A tryptophan stands out on one helix of the target, a putative pterin-4-alpha-carbinolamine dehydratase from Actinomycetes. Its broad ring shares the binding site with aliphatic side chains, polar amides and two arginines.

Target sequence: MLSDDEVARALQDLTGWTGDARSISRTWTVKGFNGAVQLANVVAWAANRANHHPDIRIHDYKCVTVTSLTHDEGGTTEHDLALARRLNGILDA

Starting minibinder, 70 residues: SLEEELERLIRERLKGEDPKEVEEIVFLFKAMASESMEVAEDFAEHILKNGKPSVEETEAFARRFVKKLK

In silico complex, binder last:
């Protein structure tokens, strides 16, 4: 698992992501509730393809927060950073 | 429904492909159809014409879809 300093450096290149050695997260805002549900489904699709599964939270009607950590390691790893890069490539379009 | 008919056609067109990959494609198609039948129909038509989409092709359709959600 990565240190707080290692995560902080990696996040400099990962627009919108915050976190530390424990986990990383990012929130997207969409137009409405069904859109938030479908954005969450796109995240689920990407997670299955990566074989790495984050927490996905739909909240405040139109917000989706993705929180990623590697449970076996008890914290943030390169797998979490890789998922974050993939999600930015799909969701920031 | 059009969604149900297109799903059936997609599954038939991809008969013989890896079942896990087929289910991932269908899952994304259904997510698209829930919010934008336009993108969903385009994705389905691409699959029916060309077969299993590449990862790059699939992500392009996903980006189009996400753009409509924002």
């Amino acid at each position: 698992m990565l240190s707080d300093d290692e995560v902080a450096r990696a996040l400099q290149d990962l627009t919108g992501w915050t976190g530390d050695a424990r986990s990383i997260s990012r929130t997207w805002t969409v137009k409405g509730f069904n859109g938030a549900v479908q954005l969450a489904n796109v995240v689920a699709w990407a997670a299955n393809r990566a074989n790495h599964h984050p927490d996905i939270r739909i909240h405040d009607y139109k917000c989706v927060t993705v929180t990623s950590l590697t449970h076996d390691e008890g914290g943030t790893t390169e797998h979490d950073l890789a998922l974050a890069r993939r999600l930015n490539g799909i969701l920031d379009a | 429904s059009l969604e149900e008919e297109l799903e059936r056609l997609i599954r038939e067109r991809l008969k013989g492909e890896d079942p896990k990959e087929v289910e991932e494609i269908v899952f994304l198609f259904k997510a698209m159809a829930s919010e934008s039948m336009e993108v969903a129909e385009d994705f389905a038509e691409h699959i029916l014409k060309n077969g299993k989409p590449s990862v790059e092709e699939t992500e392009a359709f996903a980006r189009r879809f996400v753009k409509k959600l924002k």

All structures and outcomes here are computed predictions, and none has been checked by experiment.

The binder meets the target mainly through its second and fourth helices. Each round makes one edit to the baseline, the best binder so far.

## Round 1: F65Y

What does F65Y do in the binder's fourth helix? It ranks lower than the baseline. Either ring rests against target Gln38 and Val42, but binder Ser34 and Glu35 lose their hydrogen bonds to target Asn34, and binder Glu59 leaves target Trp45. Accommodating the added hydroxyl may shift the binder.

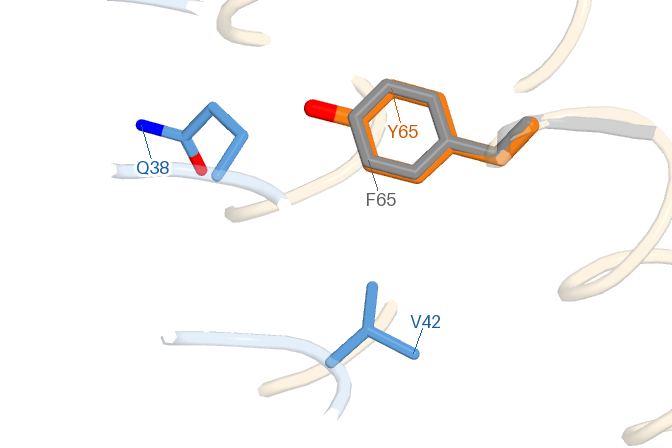
F65Y, with the old side chain in gray, the new one in orange, and target Gln38 and Val42 in blue. Only one of the repeated predictions is pictured each time, with dashes for its possible hydrogen bonds; the text goes by what most predictions agree on, which may be fewer bonds.

## Round 2: L28V

How does L28V fare in the second helix? Predicted binding is weaker. Valine still touches target Trp45, as leucine does, and binder Leu69 gains a contact with target Gly35. The shorter side chain probably covers the tryptophan less well, and valine is also less suited to helices.

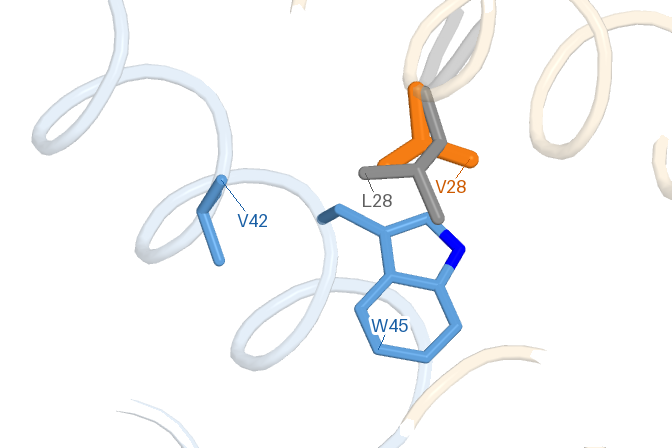
L28V beside target Val42 and Trp45.

## Round 3: K70A

What follows from K70A, at the binder's last residue? The design ranks worse. Lysine donates a hydrogen bond to the backbone of target Leu91, whereas alanine only grazes target Val30 and Lys31. The end of the chain seems to lose an anchor.

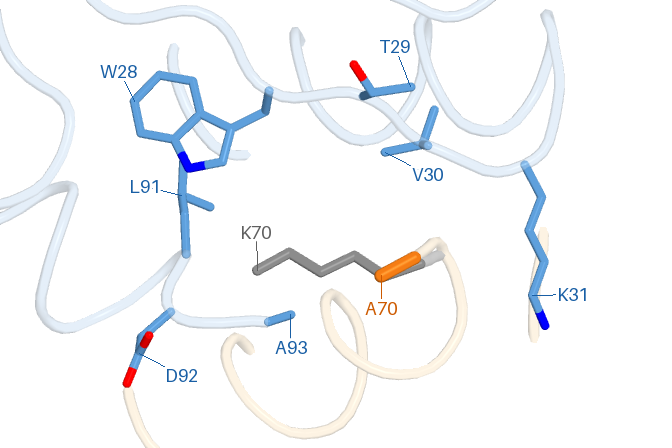
K70A with target Val30, Lys31 and Leu91.

## Round 4: A62K

How does the fourth helix take A62K? The edit comes out far behind in the prediction. Alanine sits just within reach of target Trp45 and Ile90; with lysine, the binder cannot be placed reliably. Burying a charge among these nonpolar groups is a plausible cause.

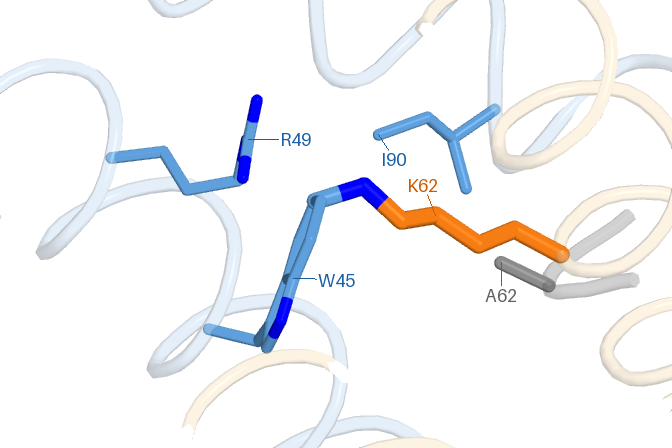
A62K with target Trp45, Arg49 and Ile90.

## Round 5: L69A

What happens with L69A, near the end of the fourth helix? Predicted binding is much weaker. Leucine nestles among target Val30, Gln38 and Leu39 while its backbone hydrogen-bonds to that of target Lys31. Alanine yields no dependable model of the complex, suggesting that the side chain's packing holds this end in place.

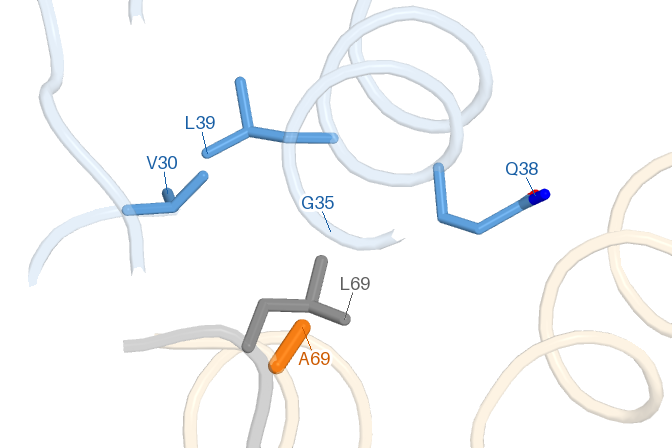
L69A among target Val30, Gly35, Gln38 and Leu39.

## Round 6: L28K

Where does L28K rank? Far below the baseline. Lysine keeps leucine's contact with target Trp45, but binder Phe27 loses target Ala44 and Trp45, and binder Glu24 loses its salt bridge to target Arg49. Although binder Val55 now touches that arginine, the added positive charge appears to unsettle the patch.

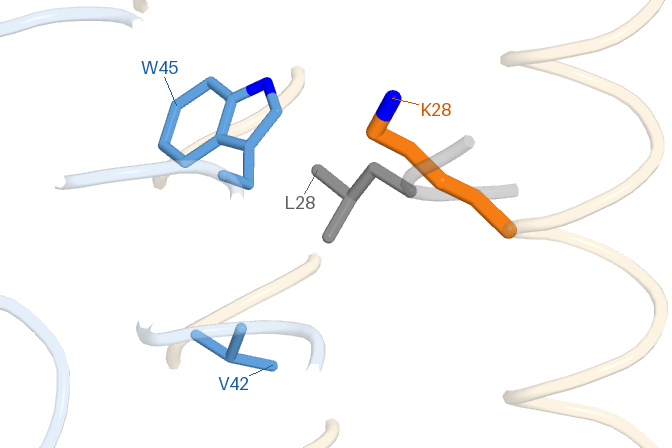
L28K beside target Val42 and Trp45.

## Round 7: E24H

Does E24H, in the second helix, change the ranking? It stays about level. Glutamate's salt bridge to target Arg49 gives way to histidine lying against target Asn48 and Arg49. The new packing may offset the lost charge pair, and the baseline keeps its glutamate.

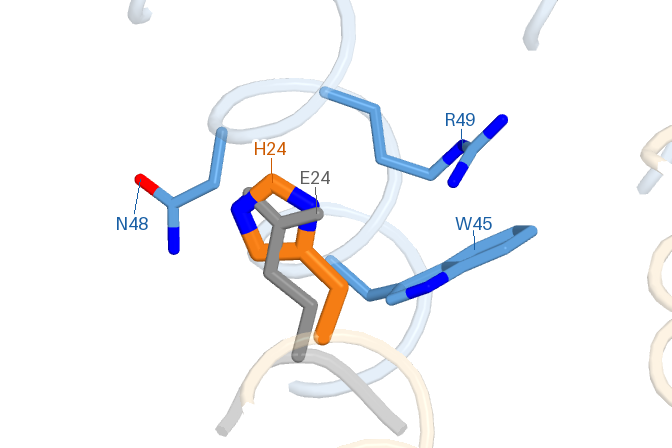
E24H with target Trp45, Asn48 and Arg49.

## Round 8: L69Y

What is the effect of L69Y? It is predicted to weaken binding greatly. Tyrosine keeps the backbone hydrogen bond to target Lys31 and touches target Gly35 and Gln38, but gives up target Val30 and Leu39. Binder Ser34 also loses its bond to target Asn34. Despite gains elsewhere, the ring seems a poor fit for leucine's niche.

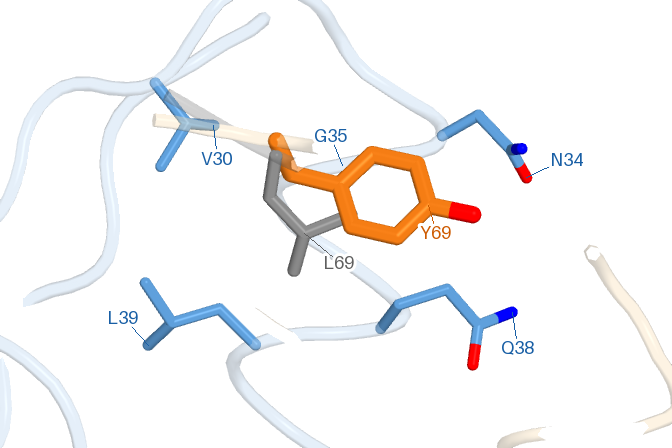
L69Y among target Val30, Gly35, Gln38 and Leu39.

## Round 9: S34L

How does S34L, in the second helix, compare? It ranks lower. Serine hydrogen-bonds to target Asn34 and Gln38, while leucine merely leans on the latter, and binder Glu35 loses its bond to target Asn34 too. These amides apparently need a polar partner more than added hydrocarbon.

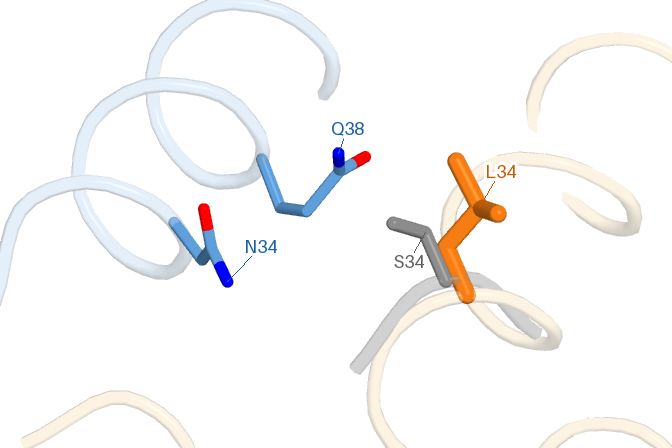
S34L beside target Asn34 and Gln38.

## Round 10: A31Q

What comes of A31Q, one turn earlier? The design ranks far worse. Alanine scarcely reaches target Gln38 and Asn41, and glutamine adds a hydrogen bond to the latter. However, binder Phe27 loses target Ala44, and binder Ser34 loses its bond to target Asn34. The longer side chain may wedge its neighbours away.

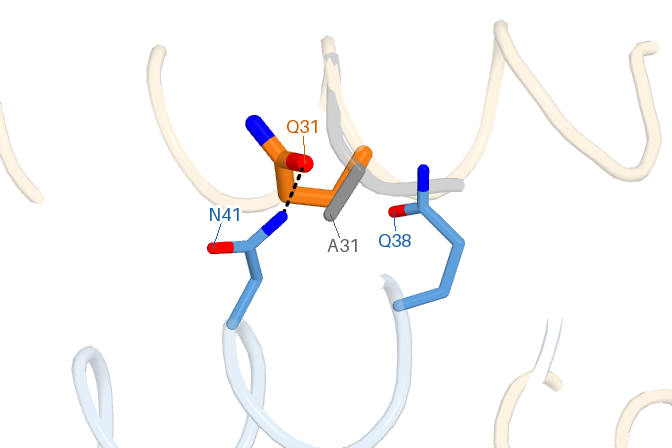
A31Q beside target Gln38 and Asn41.

## Round 11: E59W

How does E59W fare in the fourth helix? It comes out behind in the prediction. Glutamate lies along target Trp45 and Ile90; tryptophan meets target Arg86 and Ile90 instead, while binder Ala62 picks up target Trp45. Removing a negative charge near an arginine may cost more than the ring returns.

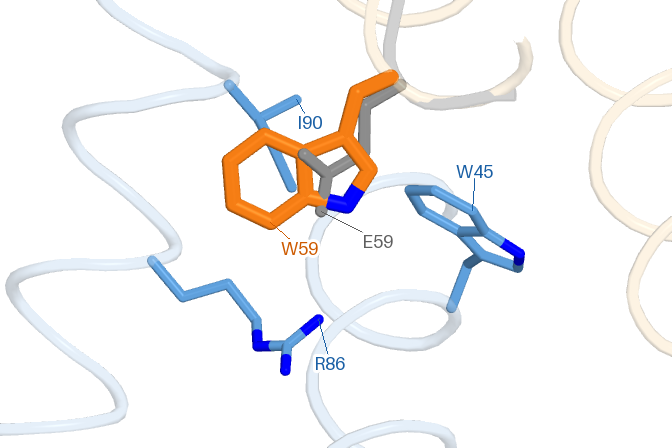
E59W with target Trp45, Arg86 and Ile90.

## Round 12: L69R

What does L69R do? It ranks far lower. With arginine replacing the leucine that meets target Val30 and Leu39, no trustworthy arrangement emerges. Together with alanine and tyrosine, this suggests that both leucine's shape and its nonpolar character matter.

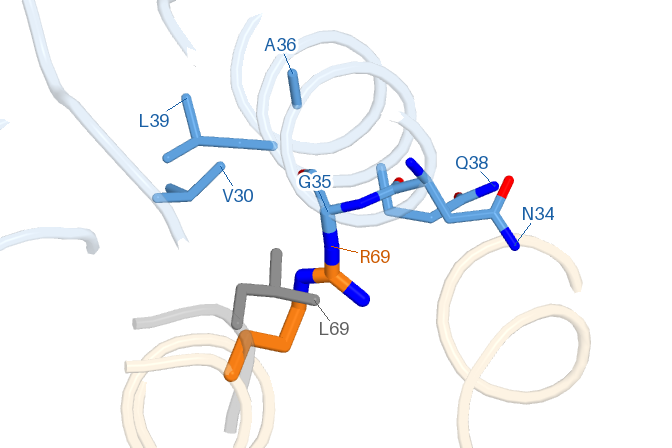
L69R among target Val30, Gly35, Gln38 and Leu39.

## Round 13: K70V

Where does K70V leave the design? Predicted binding is weaker. The hydrogen bond to target Leu91 disappears, and valine only brushes target Thr29, Val30, Lys31 and Leu39. It is probably too short to compensate through packing.

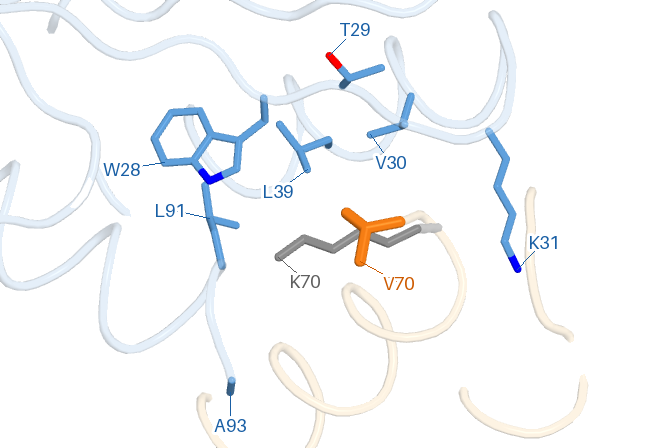
K70V with target Thr29, Val30, Lys31, Leu39 and Leu91.

## Round 14: V66W

How does the fourth helix respond to V66W? The edit falls far behind in the prediction. Valine fits against target Leu39, Val42 and Leu91, whereas tryptophan leaves the binder's placement uncertain. Both are hydrophobic, so excess bulk is the likely problem.

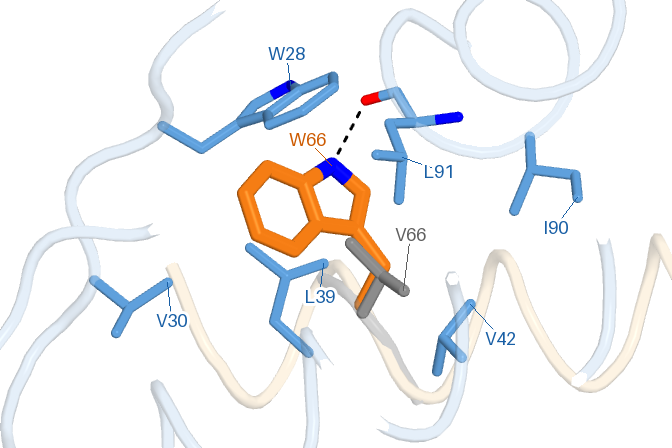
V66W among target Leu39, Val42 and Leu91.

## Round 15: K70N

What about K70N? It ranks worse than the baseline. Asparagine can donate hydrogen bonds, yet it only skims target Thr29, Val30 and Lys31 and does not reproduce lysine's bond to target Leu91. Polarity without reach seems insufficient.

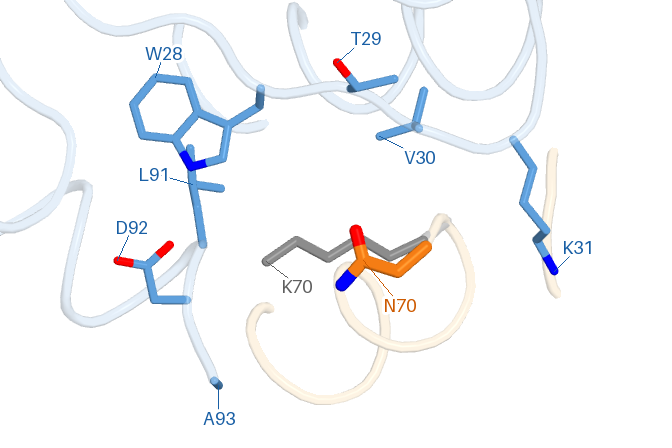
K70N with target Thr29, Val30, Lys31 and Leu91.

## Round 16: F27L

What does F27L do in the second helix? It ranks higher and becomes the baseline. Phenylalanine rests on target Asn41, Ala44 and Trp45, while leucine has no consistent partner. Meanwhile, binder Leu28 gains target Val42 and binder Ala31 gains target Gln38. Removing the ring may let the helix settle more closely.

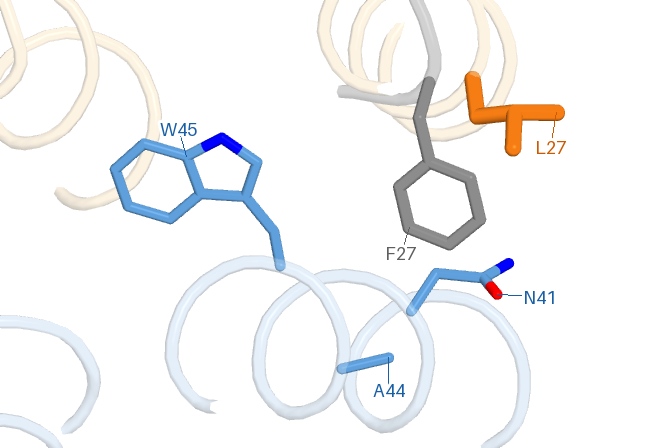
F27L with target Asn41, Ala44 and Trp45.

## Round 17: K70M

How does K70M compare with this baseline? Predicted binding is about the same, so lysine stays. Methionine trades the hydrogen bond to target Leu91 for packing against target Trp28 and Leu39. Unlike the shorter replacements, it seems long enough to find another anchor.

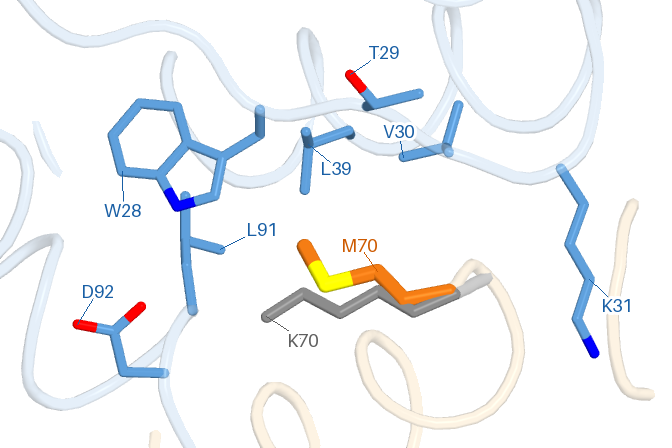
K70M with target Trp28, Leu39 and Leu91.

## Round 18: V55D

What follows from V55D, early in the fourth helix? It is predicted to strengthen binding and is carried forward. Valine makes only glancing contact with target Trp45, Arg49 and Arg86. Aspartate forms salt bridges to both arginines, and this charge pairing probably explains the gain.

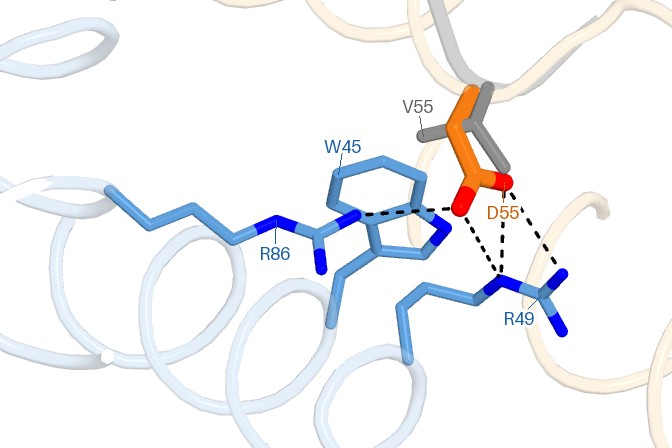
V55D with target Trp45, Arg49 and Arg86.

## Round 19: A62L

Where does A62L rank? It comes out ahead in the prediction and is kept. Alanine hardly reaches target Val42 and Ile90, whereas leucine sits against target Val42 and Trp45. Other contacts shift: binder Leu27 gains target Asn41, for example, and binder Leu28 loses target Val42. Given lysine's result here, the space seems to welcome bulk that is nonpolar.

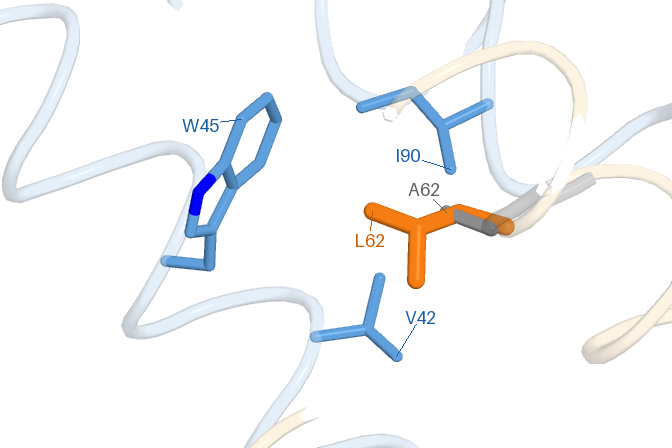
A62L with target Val42, Trp45 and Ile90.

## The resulting design

The best design combines F27L, V55D and A62L. It ranks far higher than the start, and its interface is modelled with confidence.

Final sequence: SLEEELERLIRERLKGEDPKEVEEIVLLFKAMASESMEVAEDFAEHILKNGKPSDEETEAFLRRFVKKLK

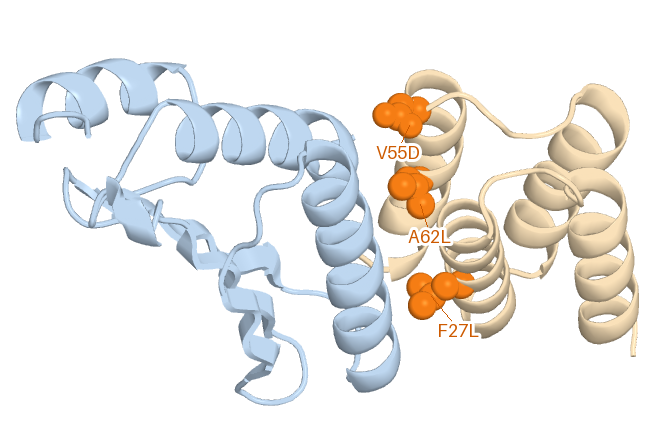
The final complex, with the target in pale blue, the binder in pale orange, and the F27L, V55D and A62L side chains as orange spheres.

## What this target wants

The predictions favor a closely fitted nonpolar face on the binder's fourth helix. Binder Leu62, Phe65, Val66 and Leu69 cover the target from Trp45 through Val42 to Leu39 and Val30, while binder Leu28 meets the tryptophan from the second helix.

Around this core, they favor matched polar groups. Binder Asp55 pairs with target Arg49 and Arg86, supported in the final model by salt bridges from binder Glu21 and Glu59, respectively. Binder Ser34 and Glu35 hydrogen-bond to target Asn34. Binder position 70 does best with a long side chain, either lysine or methionine.

On the binder, the predictions argue against lysine at 28 or 62, valine at 28, tyrosine at 65, tryptophan at 59 or 66, leucine at 34, and every replacement tried for Leu69. They prefer leucine to phenylalanine at 27 and alanine to glutamine at 31, apparently because a side chain's own contacts can come at its neighbours' expense.